Side-chain substitutions in a nanobody designed against the FAD assembly factor SdhE

The target was SdhE from an Alphaproteobacteria bacterium, a small protein that helps attach the FAD cofactor to succinate dehydrogenase. The site was mostly helical, combining an acidic, partly hydrophobic stretch with neighbouring polar loops. All structures and effects described here came from a computer model's assessment of the interface, and none was measured.

Target sequence: MSESQQDKVRRLIYQSCYTGTRETDTLLCQFAKDTLSDMDETELNSYEDLLELGDPAIWGIVSGQLETPANFNRLALDRLITHVKSRQ

Starting nanobody sequence: QVQLQESGGGLVQAGGSLRLSCAASGNISSIRGMGWYRQAPGKEREFVAAISSKGATYYADSVKGRFTISRDNAKNTVYLQMNSLKPEDTAVYYCASLRYQYWGQGTQVTVSS

Co-folded model of the target and the binder:
């Protein structure tokens, strides 16, 4: 893979801000701008996998309505859940 | 722009099997994860299965062990193999390109008892 970590961060921020539902983009955009540049490669891959589950699954997991898949790396998800709770 | 087309739905008896296909066309280089959702009458659309761009697969608990999602990148097609079907699986099944909010028109699956 030839994508640099810096380029991956930029791509994932873009994907967080602009490519989903309006409501989910609002949440994920702020999280990504605040957090992704501080993530290591393993955390970034976890976040990429989270985005690829799709907005309904993301909302279901974050709200507690849907259980996380058993083999899912939770590193970025746990940080997102903390971020959501801190806004309340 | 991406177009998604589902096929393979139909009427099947309980215990039977169906394979759904979702063919993607258009600007397919922008597609990463793909998945299946379903909606029964009077219910909210619910997650069924997803496959990441890296090939990782995820399933709702209600279908785990019975449904298998797979991907043929050469054909830009995602499949949902549905085994041991139950009347509760009756729904319109939608293919989606996850995150970019592209959705197919849906294909009806009806499981008779």
């Amino acid at each position: 893979m030839s994508e640099s970590q810096q380029d991956k961060v930029r791509r994932l921020i873009y994907q967080s801000c602009y490519t989903g539902t309006r409501e989910t983009d609002t949440l994920l955009c702020q999280f990504a701008k605040d957090t992704l540049s501080d993530m290591d490669e393993t955390e970034l891959n976890s976040y990429e996998d989270l985005l690829e589950l799709g907005d309904p699954a993301i909302w279901g997991i974050v709200s507690g309505q849907l259980e996380t898949p058993a083999n899912f790396n939770r590193l970025a998800l746990d940080r997102l859940i903390t971020h959501v709770k801190s806004r309340q | 722009q991406v177009q998604l087309q589902e096929s393979g739905g139909g009427l099947v008896q309980a215990g039977g099997s169906l394979r759904l296909s979702c063919a993607a066309s258009g600007n397919i280089s922008s597609i990463r994860g793909m998945g299946w959702y379903r909606q029964a009458p009077g219910k909210e659309r619910e997650f069924v299965a997803a496959i990441s761009s890296k090939g990782a697969t995820y399933y709702a608990d209600s279908v785990k062990g019975r449904f298998t999602i797979s991907r043929d990148n050469a054909k830009n097609t995602v499949y949902l193999q549905m085994n041991s079907l139950k009347p509760e699986d009756t729904a319109v099944y939608y293919c989606a390109s996850l995150r970019y909010q592209y959705w197919g028109q849906g294909t009806q699956v009806t499981v008779s008892s």

Residues were numbered sequentially along each chain, without an antibody numbering scheme. In the starting model, the nanobody's CDR1 and CDR2 loops faced the target's Glu48, Asp49 and Glu52, while CDR3 reached from the target's Leu53 across to Thr19 and Asp25. Each step altered the best nanobody so far, called the current lead, and was compared with it.

The first step, Tyr100His in CDR3, was predicted to destabilize the complex. The tyrosine had rested against the target's Thr19, whereas the histidine variant could not be placed on the target with confidence. A smaller, more polar ring may have covered the threonine less well. The starting design remained the current lead.

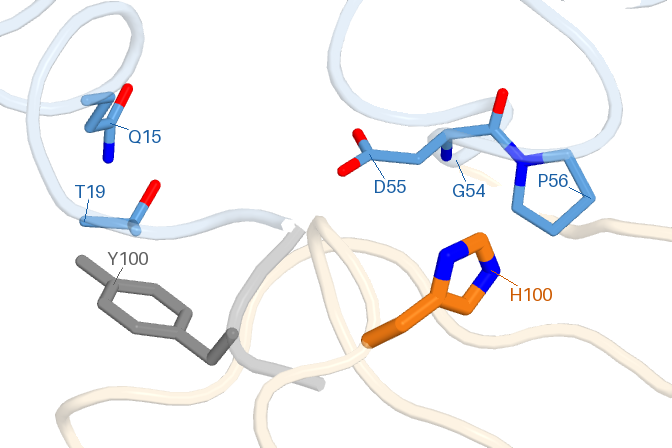
Tyr100His laid onto the earlier pose near the target's Gln15, Thr19 and Asp55, with the old side chain in gray, the new one in orange and target residues in blue. These views use one predicted model apiece and draw its polar contacts as dashes; the text goes by what most predictions agree on, which may be fewer bonds.

Ser53Ala and Tyr58Phe, made together in CDR2, underperformed in silico. The binder's Ser53 had hydrogen-bonded to the target's Glu52 through both side chain and backbone, and its Tyr58 had lain against the target's Leu53, Pro69 and Phe72. Each substitution removed a hydroxyl group. The serine's had an evident partner, making it a plausible loss, but the variant's pose was uncertain and the two effects could not be separated.

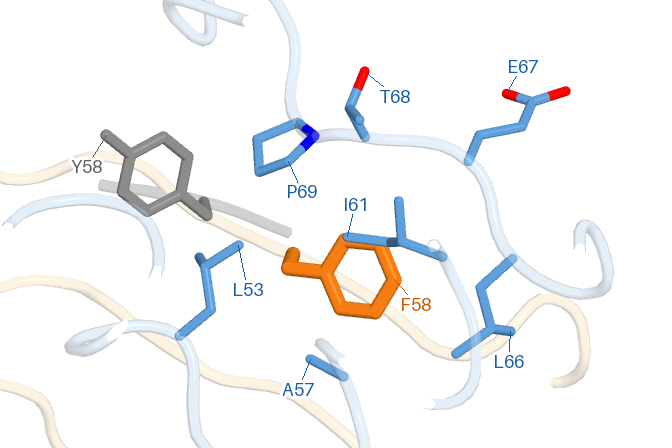
Tyr58Phe beside the target's Leu53, Ala57 and Pro69.

With Gly33Ser in CDR1, computed binding went down. The glycine had only grazed the target's Glu52, and no reliable pose emerged with serine, so contacts offered little explanation. The position may have lacked room for a side chain, or the loop may have needed a backbone shape that glycine adopts most easily.

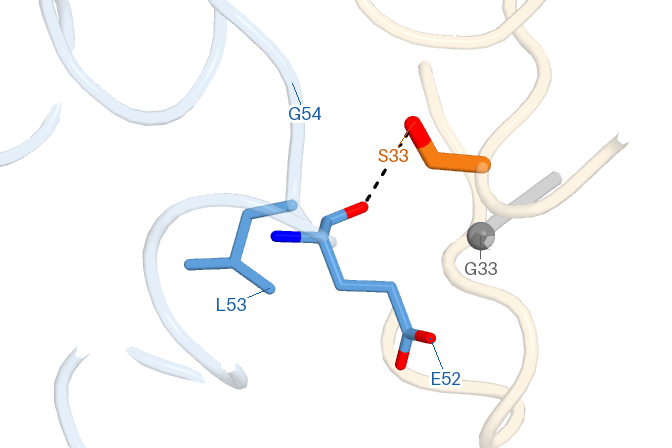
Gly33Ser next to the target's Glu52, Leu53 and Gly54.

The next step combined Arg32Ala in CDR1 with Leu98Arg in CDR3 and came out behind in the prediction. The binder's Arg32 had formed salt bridges with the target's Glu48 and Glu52, despite lying near the like-charged Arg11, and its Leu98 had packed against the target's Glu52, Leu53 and Gly54. The variant had no dependable pose. Either removing the salt bridges or placing a long, charged side chain in a packing position could have been responsible.

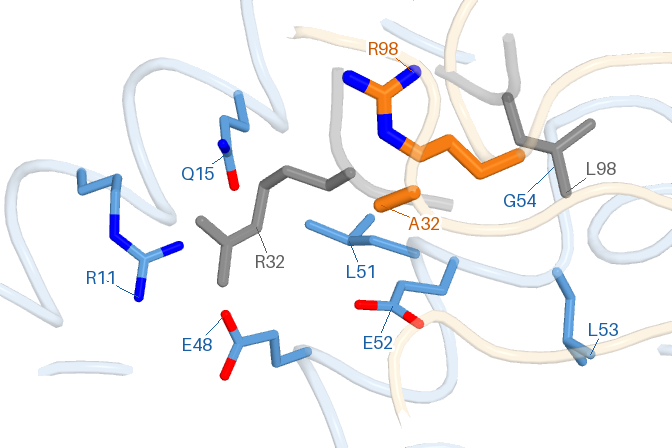
Arg32Ala and Leu98Arg with the target's Arg11, Glu48, Glu52 and Leu53.

Tyr100Thr was expected to reduce affinity. As with histidine, a model in which tyrosine touched the target's Thr19 gave way to one of uncertain placement. The two results suggested that the starting design benefited from a large aromatic side chain here. None of the substitutions so far was carried forward.

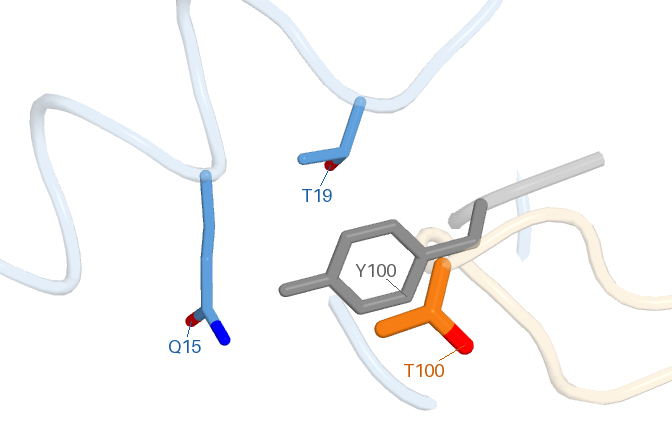
Tyr100Thr near the target's Gln15 and Thr19.

Lys54Arg in CDR2 was predicted to stabilize the complex and became the current lead. The lysine had formed salt bridges with the target's Glu48 and Asp49 but sat close to its positively charged Lys8. Arginine kept the bridge to Asp49, packed against the target's Asn45 and no longer approached Lys8. Its broad, flat guanidinium group, which pairs well with carboxylates, probably suited this part of the helix better. Elsewhere, the binder's Ser52 gained a hydrogen bond to the target's Asp49, and its framework Phe47 met the target's Leu53. The binder's Leu98 and Tyr100 lost their packing on the target's Gly54 and Thr19, respectively.

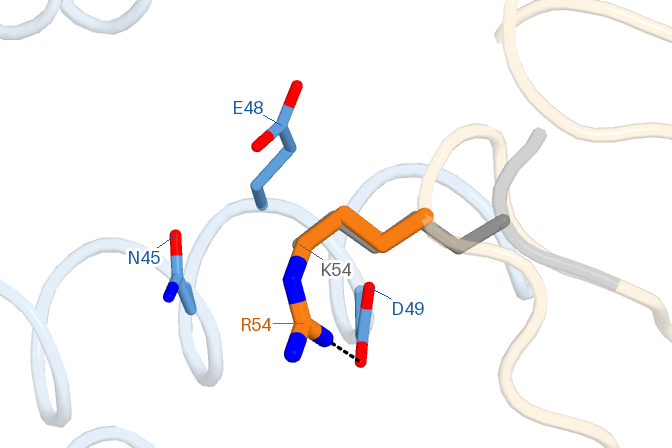
Lys54Arg facing the target's Asn45, Glu48 and Asp49.

Computed binding fell sharply when Ser52Arg and Arg54His were introduced together in CDR2. Both original side chains had engaged the target's Asp49, the serine by a hydrogen bond and the arginine by a salt bridge. The variant could not be docked convincingly. Histidine is shorter than arginine and mostly uncharged, and an arginine may have been too large for the serine's place, although neither substitution was tested alone.

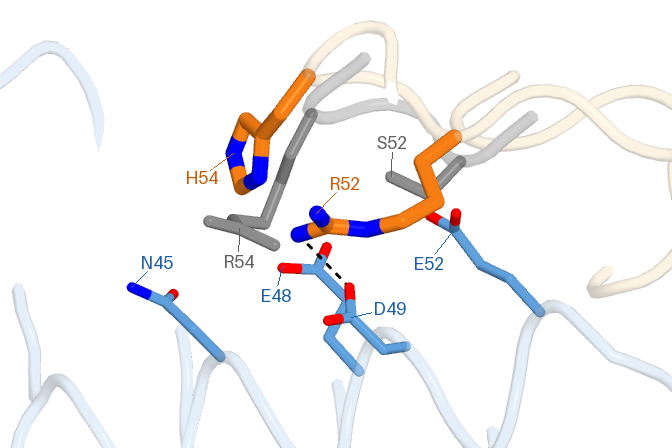
Ser52Arg and Arg54His near the target's Asn45, Asp49 and Glu52.

Gly33Thr in CDR1 with Arg99Tyr in CDR3 came out far behind in the prediction. The binder's Arg99 had formed salt bridges with the target's Asp25 and Asp55, hydrogen-bonded to the backbone of Gln15 and Ser16, and packed against Thr19, Gly20 and Leu51. A neutral tyrosine would be unlikely to reproduce this network, and the variant's position was left unresolved. However, serine had already fared poorly in place of the binder's Gly33, so the loss could not be assigned to Arg99Tyr alone.

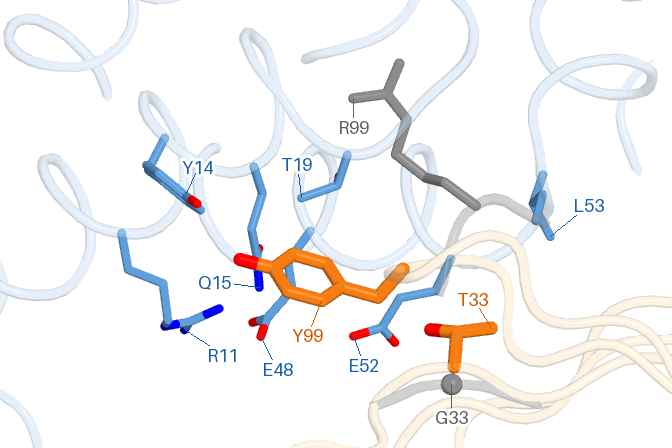
Arg99Tyr and Gly33Thr laid onto the earlier pose, with the target's Gln15, Thr19, Glu52 and Leu53.

The CDR2 pair Arg54Tyr and Tyr59Leu underperformed in silico by a wide margin, and gave no trustworthy pose. The binder's Tyr59 had made only glancing contact with the target's Pro69, whereas its Arg54 had supplied a salt bridge to the target's Asp49. Removal of that charge was the likelier cause.

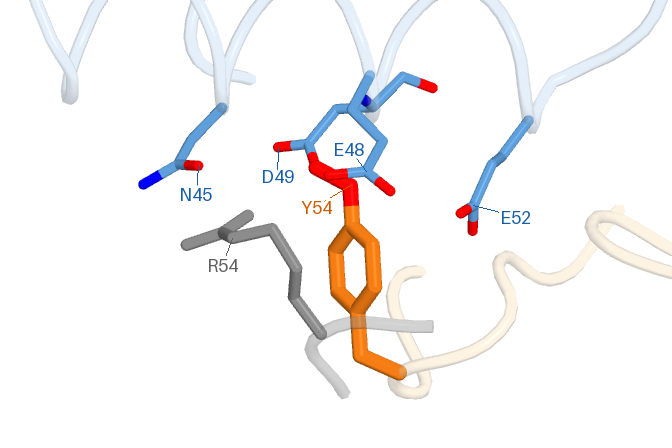
Arg54Tyr beside the target's Asn45, Glu48 and Asp49.

Arg54Tyr on its own was predicted to destabilize the complex severely, again leaving the pose uncertain. It therefore sufficed for a large loss without Tyr59Leu. Tyrosine could offer a flat surface to the target's Asn45 but no counter-charge to Asp49. Together with the lysine, arginine and histidine variants, this pointed to a preference for a long, positive side chain. The Lys54Arg design remained the current lead.

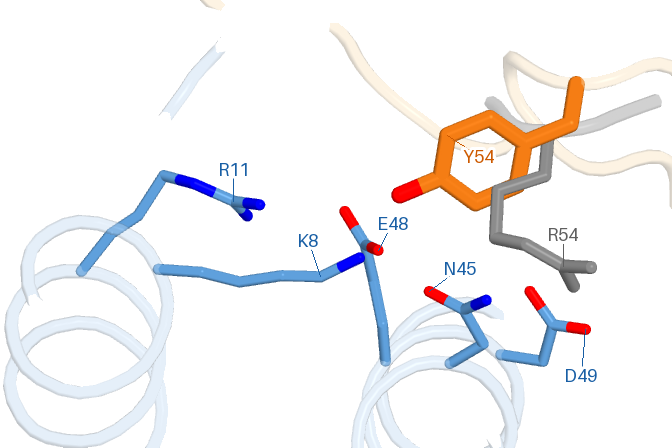
Arg54Tyr laid onto the earlier pose, near the target's Lys8, Asn45, Glu48 and Asp49.

Tyr58Ala in CDR2 was expected to enhance affinity greatly and was adopted. In the preceding lead, the tyrosine had hydrogen-bonded to the target's Asp49 and packed against Asp49, Leu53, Pro69, Asn71 and Phe72. Alanine touched only Leu53, and the nanobody shifted on the target. The binder's Phe47 moved from the target's Leu53 to Pro56, while its Ser52 and Ala56 gained packing on the target's Glu52 and Asp49, respectively. Its framework Tyr37 lost hydrogen bonds to the backbone of the target's Leu53 and Ala57. The bulky ring, for all its contacts, may have held the nanobody away from a better fit, an obstacle that the earlier phenylalanine would have preserved.

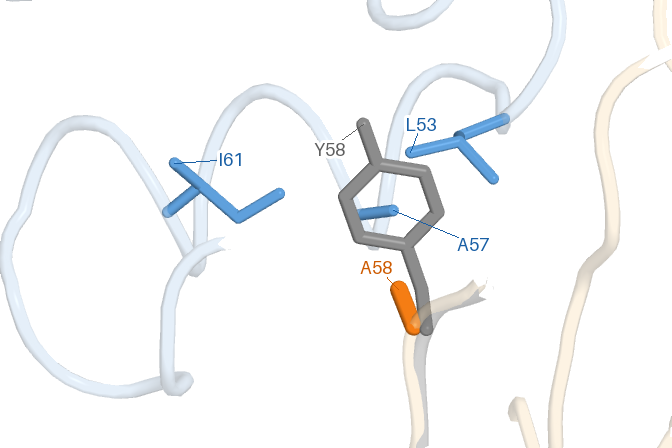
Tyr58Ala with the old binder laid onto the new pose, near the target's Leu53, Ala57 and Ile61.

Arg32Tyr in CDR1 left computed binding essentially unchanged and was not retained. Tyrosine kept the packing against the target's Glu52 but gave up both the salt bridge to Glu48 and the unfavorable approach to Arg11. The lost attraction and the relieved repulsion may have roughly cancelled.

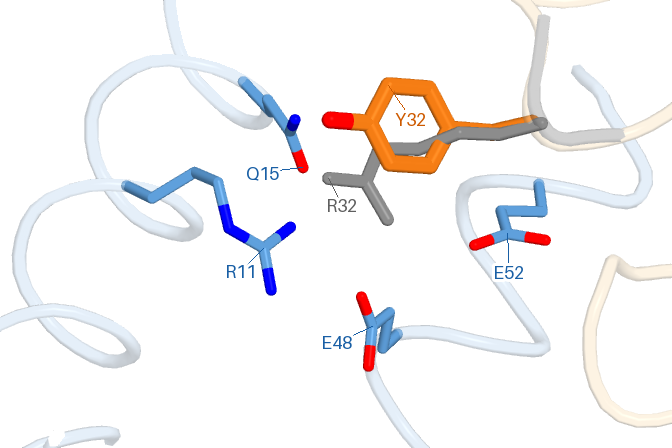
Arg32Tyr among the target's Arg11, Glu48 and Glu52.

Met34Phe in CDR1 together with Leu98Asn in CDR3 came out ahead in the prediction, giving a new current lead. The binder's residue 34 hardly reached the target's Glu52 either before or after. At its position 98, leucine had simply packed against the target's Leu53, whereas asparagine packed against Leu53 and Gly54 and hydrogen-bonded to the backbone of Glu52 and Leu53. The binder's Arg32 also regained its salt bridge with the target's Glu52. A compact amide is well suited to exposed backbone groups, making asparagine the more obvious contributor, but an effect of phenylalanine within the nanobody could not be excluded.

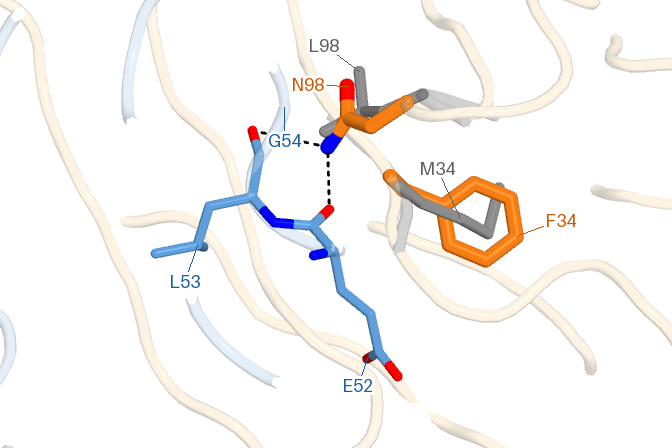
Leu98Asn and Met34Phe with the target's Glu52, Leu53 and Gly54.

Ala56Ile in CDR2 and Gln101Gly in CDR3 together performed on a par with the current lead in silico and were not kept. Isoleucine touched the target's Asp49 and Pro69, just as alanine had, and the binder's residue 101 had no persistent contact in either form. The binder's Arg99 added hydrogen bonds with the target's Ser16 and Thr19, and its Ala58 met the target's Leu53, while its framework Lys64 lost packing on the target's Glu67.

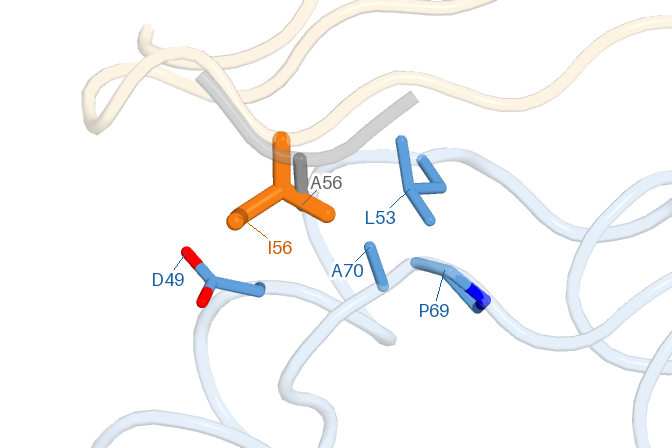
Ala56Ile near the target's Asp49, Leu53 and Pro69.

Gly33Arg in CDR1 was expected to reduce affinity markedly. Where glycine had scarcely touched the target, arginine packed against the target's Glu52 and hydrogen-bonded to the backbone of Glu52 and Leu53. The binder's Ala58 and Arg99 also gained contacts, so the visible interactions did not account for the loss. Arginine may have strained the loop or crowded the binder's Asn98, which used the same stretch of target backbone. As with serine and threonine, the result was consistent with a position best left without a side chain.

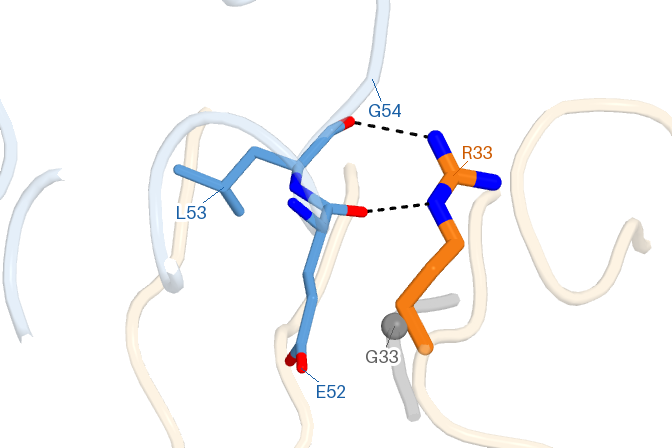
Gly33Arg against the target's Glu52, Leu53 and Gly54.

Tested alone, Ala56Ile made no appreciable difference to predicted affinity and was set aside. The larger side chain again met only the target's Asp49 and Pro69, suggesting that there was room for it but little further surface to bury. New packing of the binder's Tyr100 against the target's Gln15 and Thr19 brought no evident benefit.

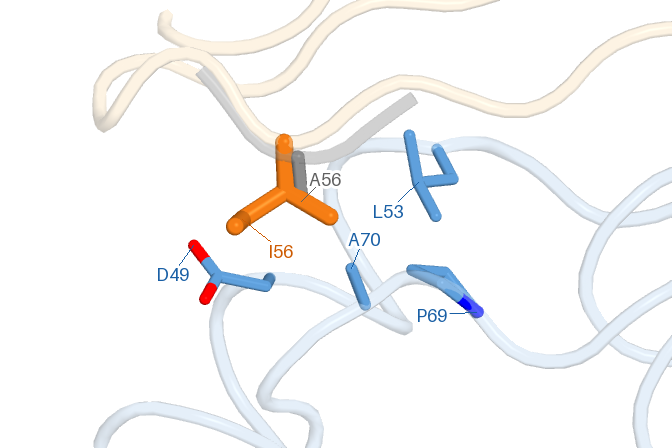
Ala56Ile alone, beside the target's Asp49, Pro69 and Ala70.

Gln101Gly by itself came out level in the prediction and was not adopted. Neither residue held a lasting contact with the target, which probably explained the tolerance. Nearby, the binder's Arg99 gained contacts with the target's Ser16 and Gly20, and its Tyr100 with the target's Thr19, without changing the outcome.

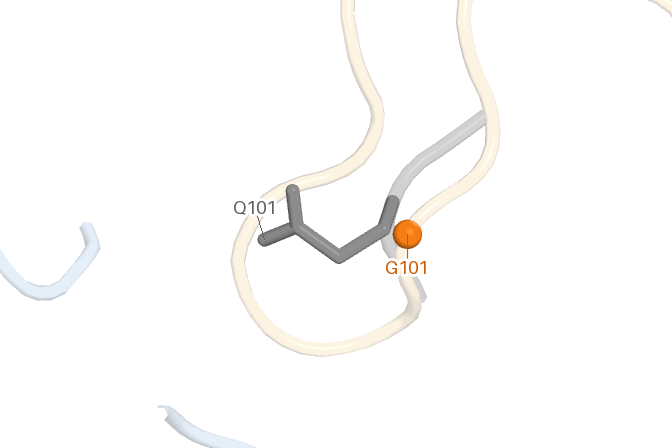
Gln101Gly, with no target residue close enough to be drawn.

The best design overall carried Lys54Arg, Tyr58Ala, Met34Phe and Leu98Asn. It far outperformed the starting nanobody in silico, and its interface was modelled with confidence.

Final nanobody sequence: QVQLQESGGGLVQAGGSLRLSCAASGNISSIRGFGWYRQAPGKEREFVAAISSRGATAYADSVKGRFTISRDNAKNTVYLQMNSLKPEDTAVYYCASNRYQYWGQGTQVTVSS

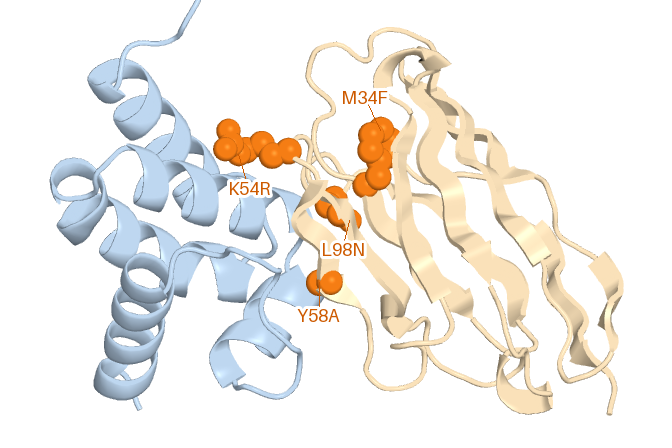
The whole final complex, with the target in pale blue, the binder in pale orange and the side chains that differ from the start as orange spheres.

The predictions favored a binder that met the target's acidic residues with well-placed positive charges. The binder's Arg54 paired with the target's Asp49, and its Arg99 with the target's Asp25 and Asp55, although Arg99 was only replaced alongside another residue. Its Arg32 and Lys64 added salt bridges to the target's Glu48, Glu52 and Glu67, but tyrosine served about as well at position 32. Small polar side chains suited the centre of the site, where the binder's Ser52, Ser53 and Asn98 hydrogen-bonded to the target's Asp49, Glu52 and the backbone around Leu53. The binder's Phe47 and Ala50 provided hydrophobic packing on the target's Pro56, Ala57 and Leu53.

Size mattered as well as charge. On the binder, the predictions favored glycine at position 33 and alanine at position 58, and were indifferent to the substitutions tried at positions 56 and 101. They disfavored removing the charge at position 54, adding a side chain at position 33, keeping a bulky ring at position 58 and, at least in the starting design, shrinking Tyr100. Additional contacts alone were no assurance of stronger predicted binding.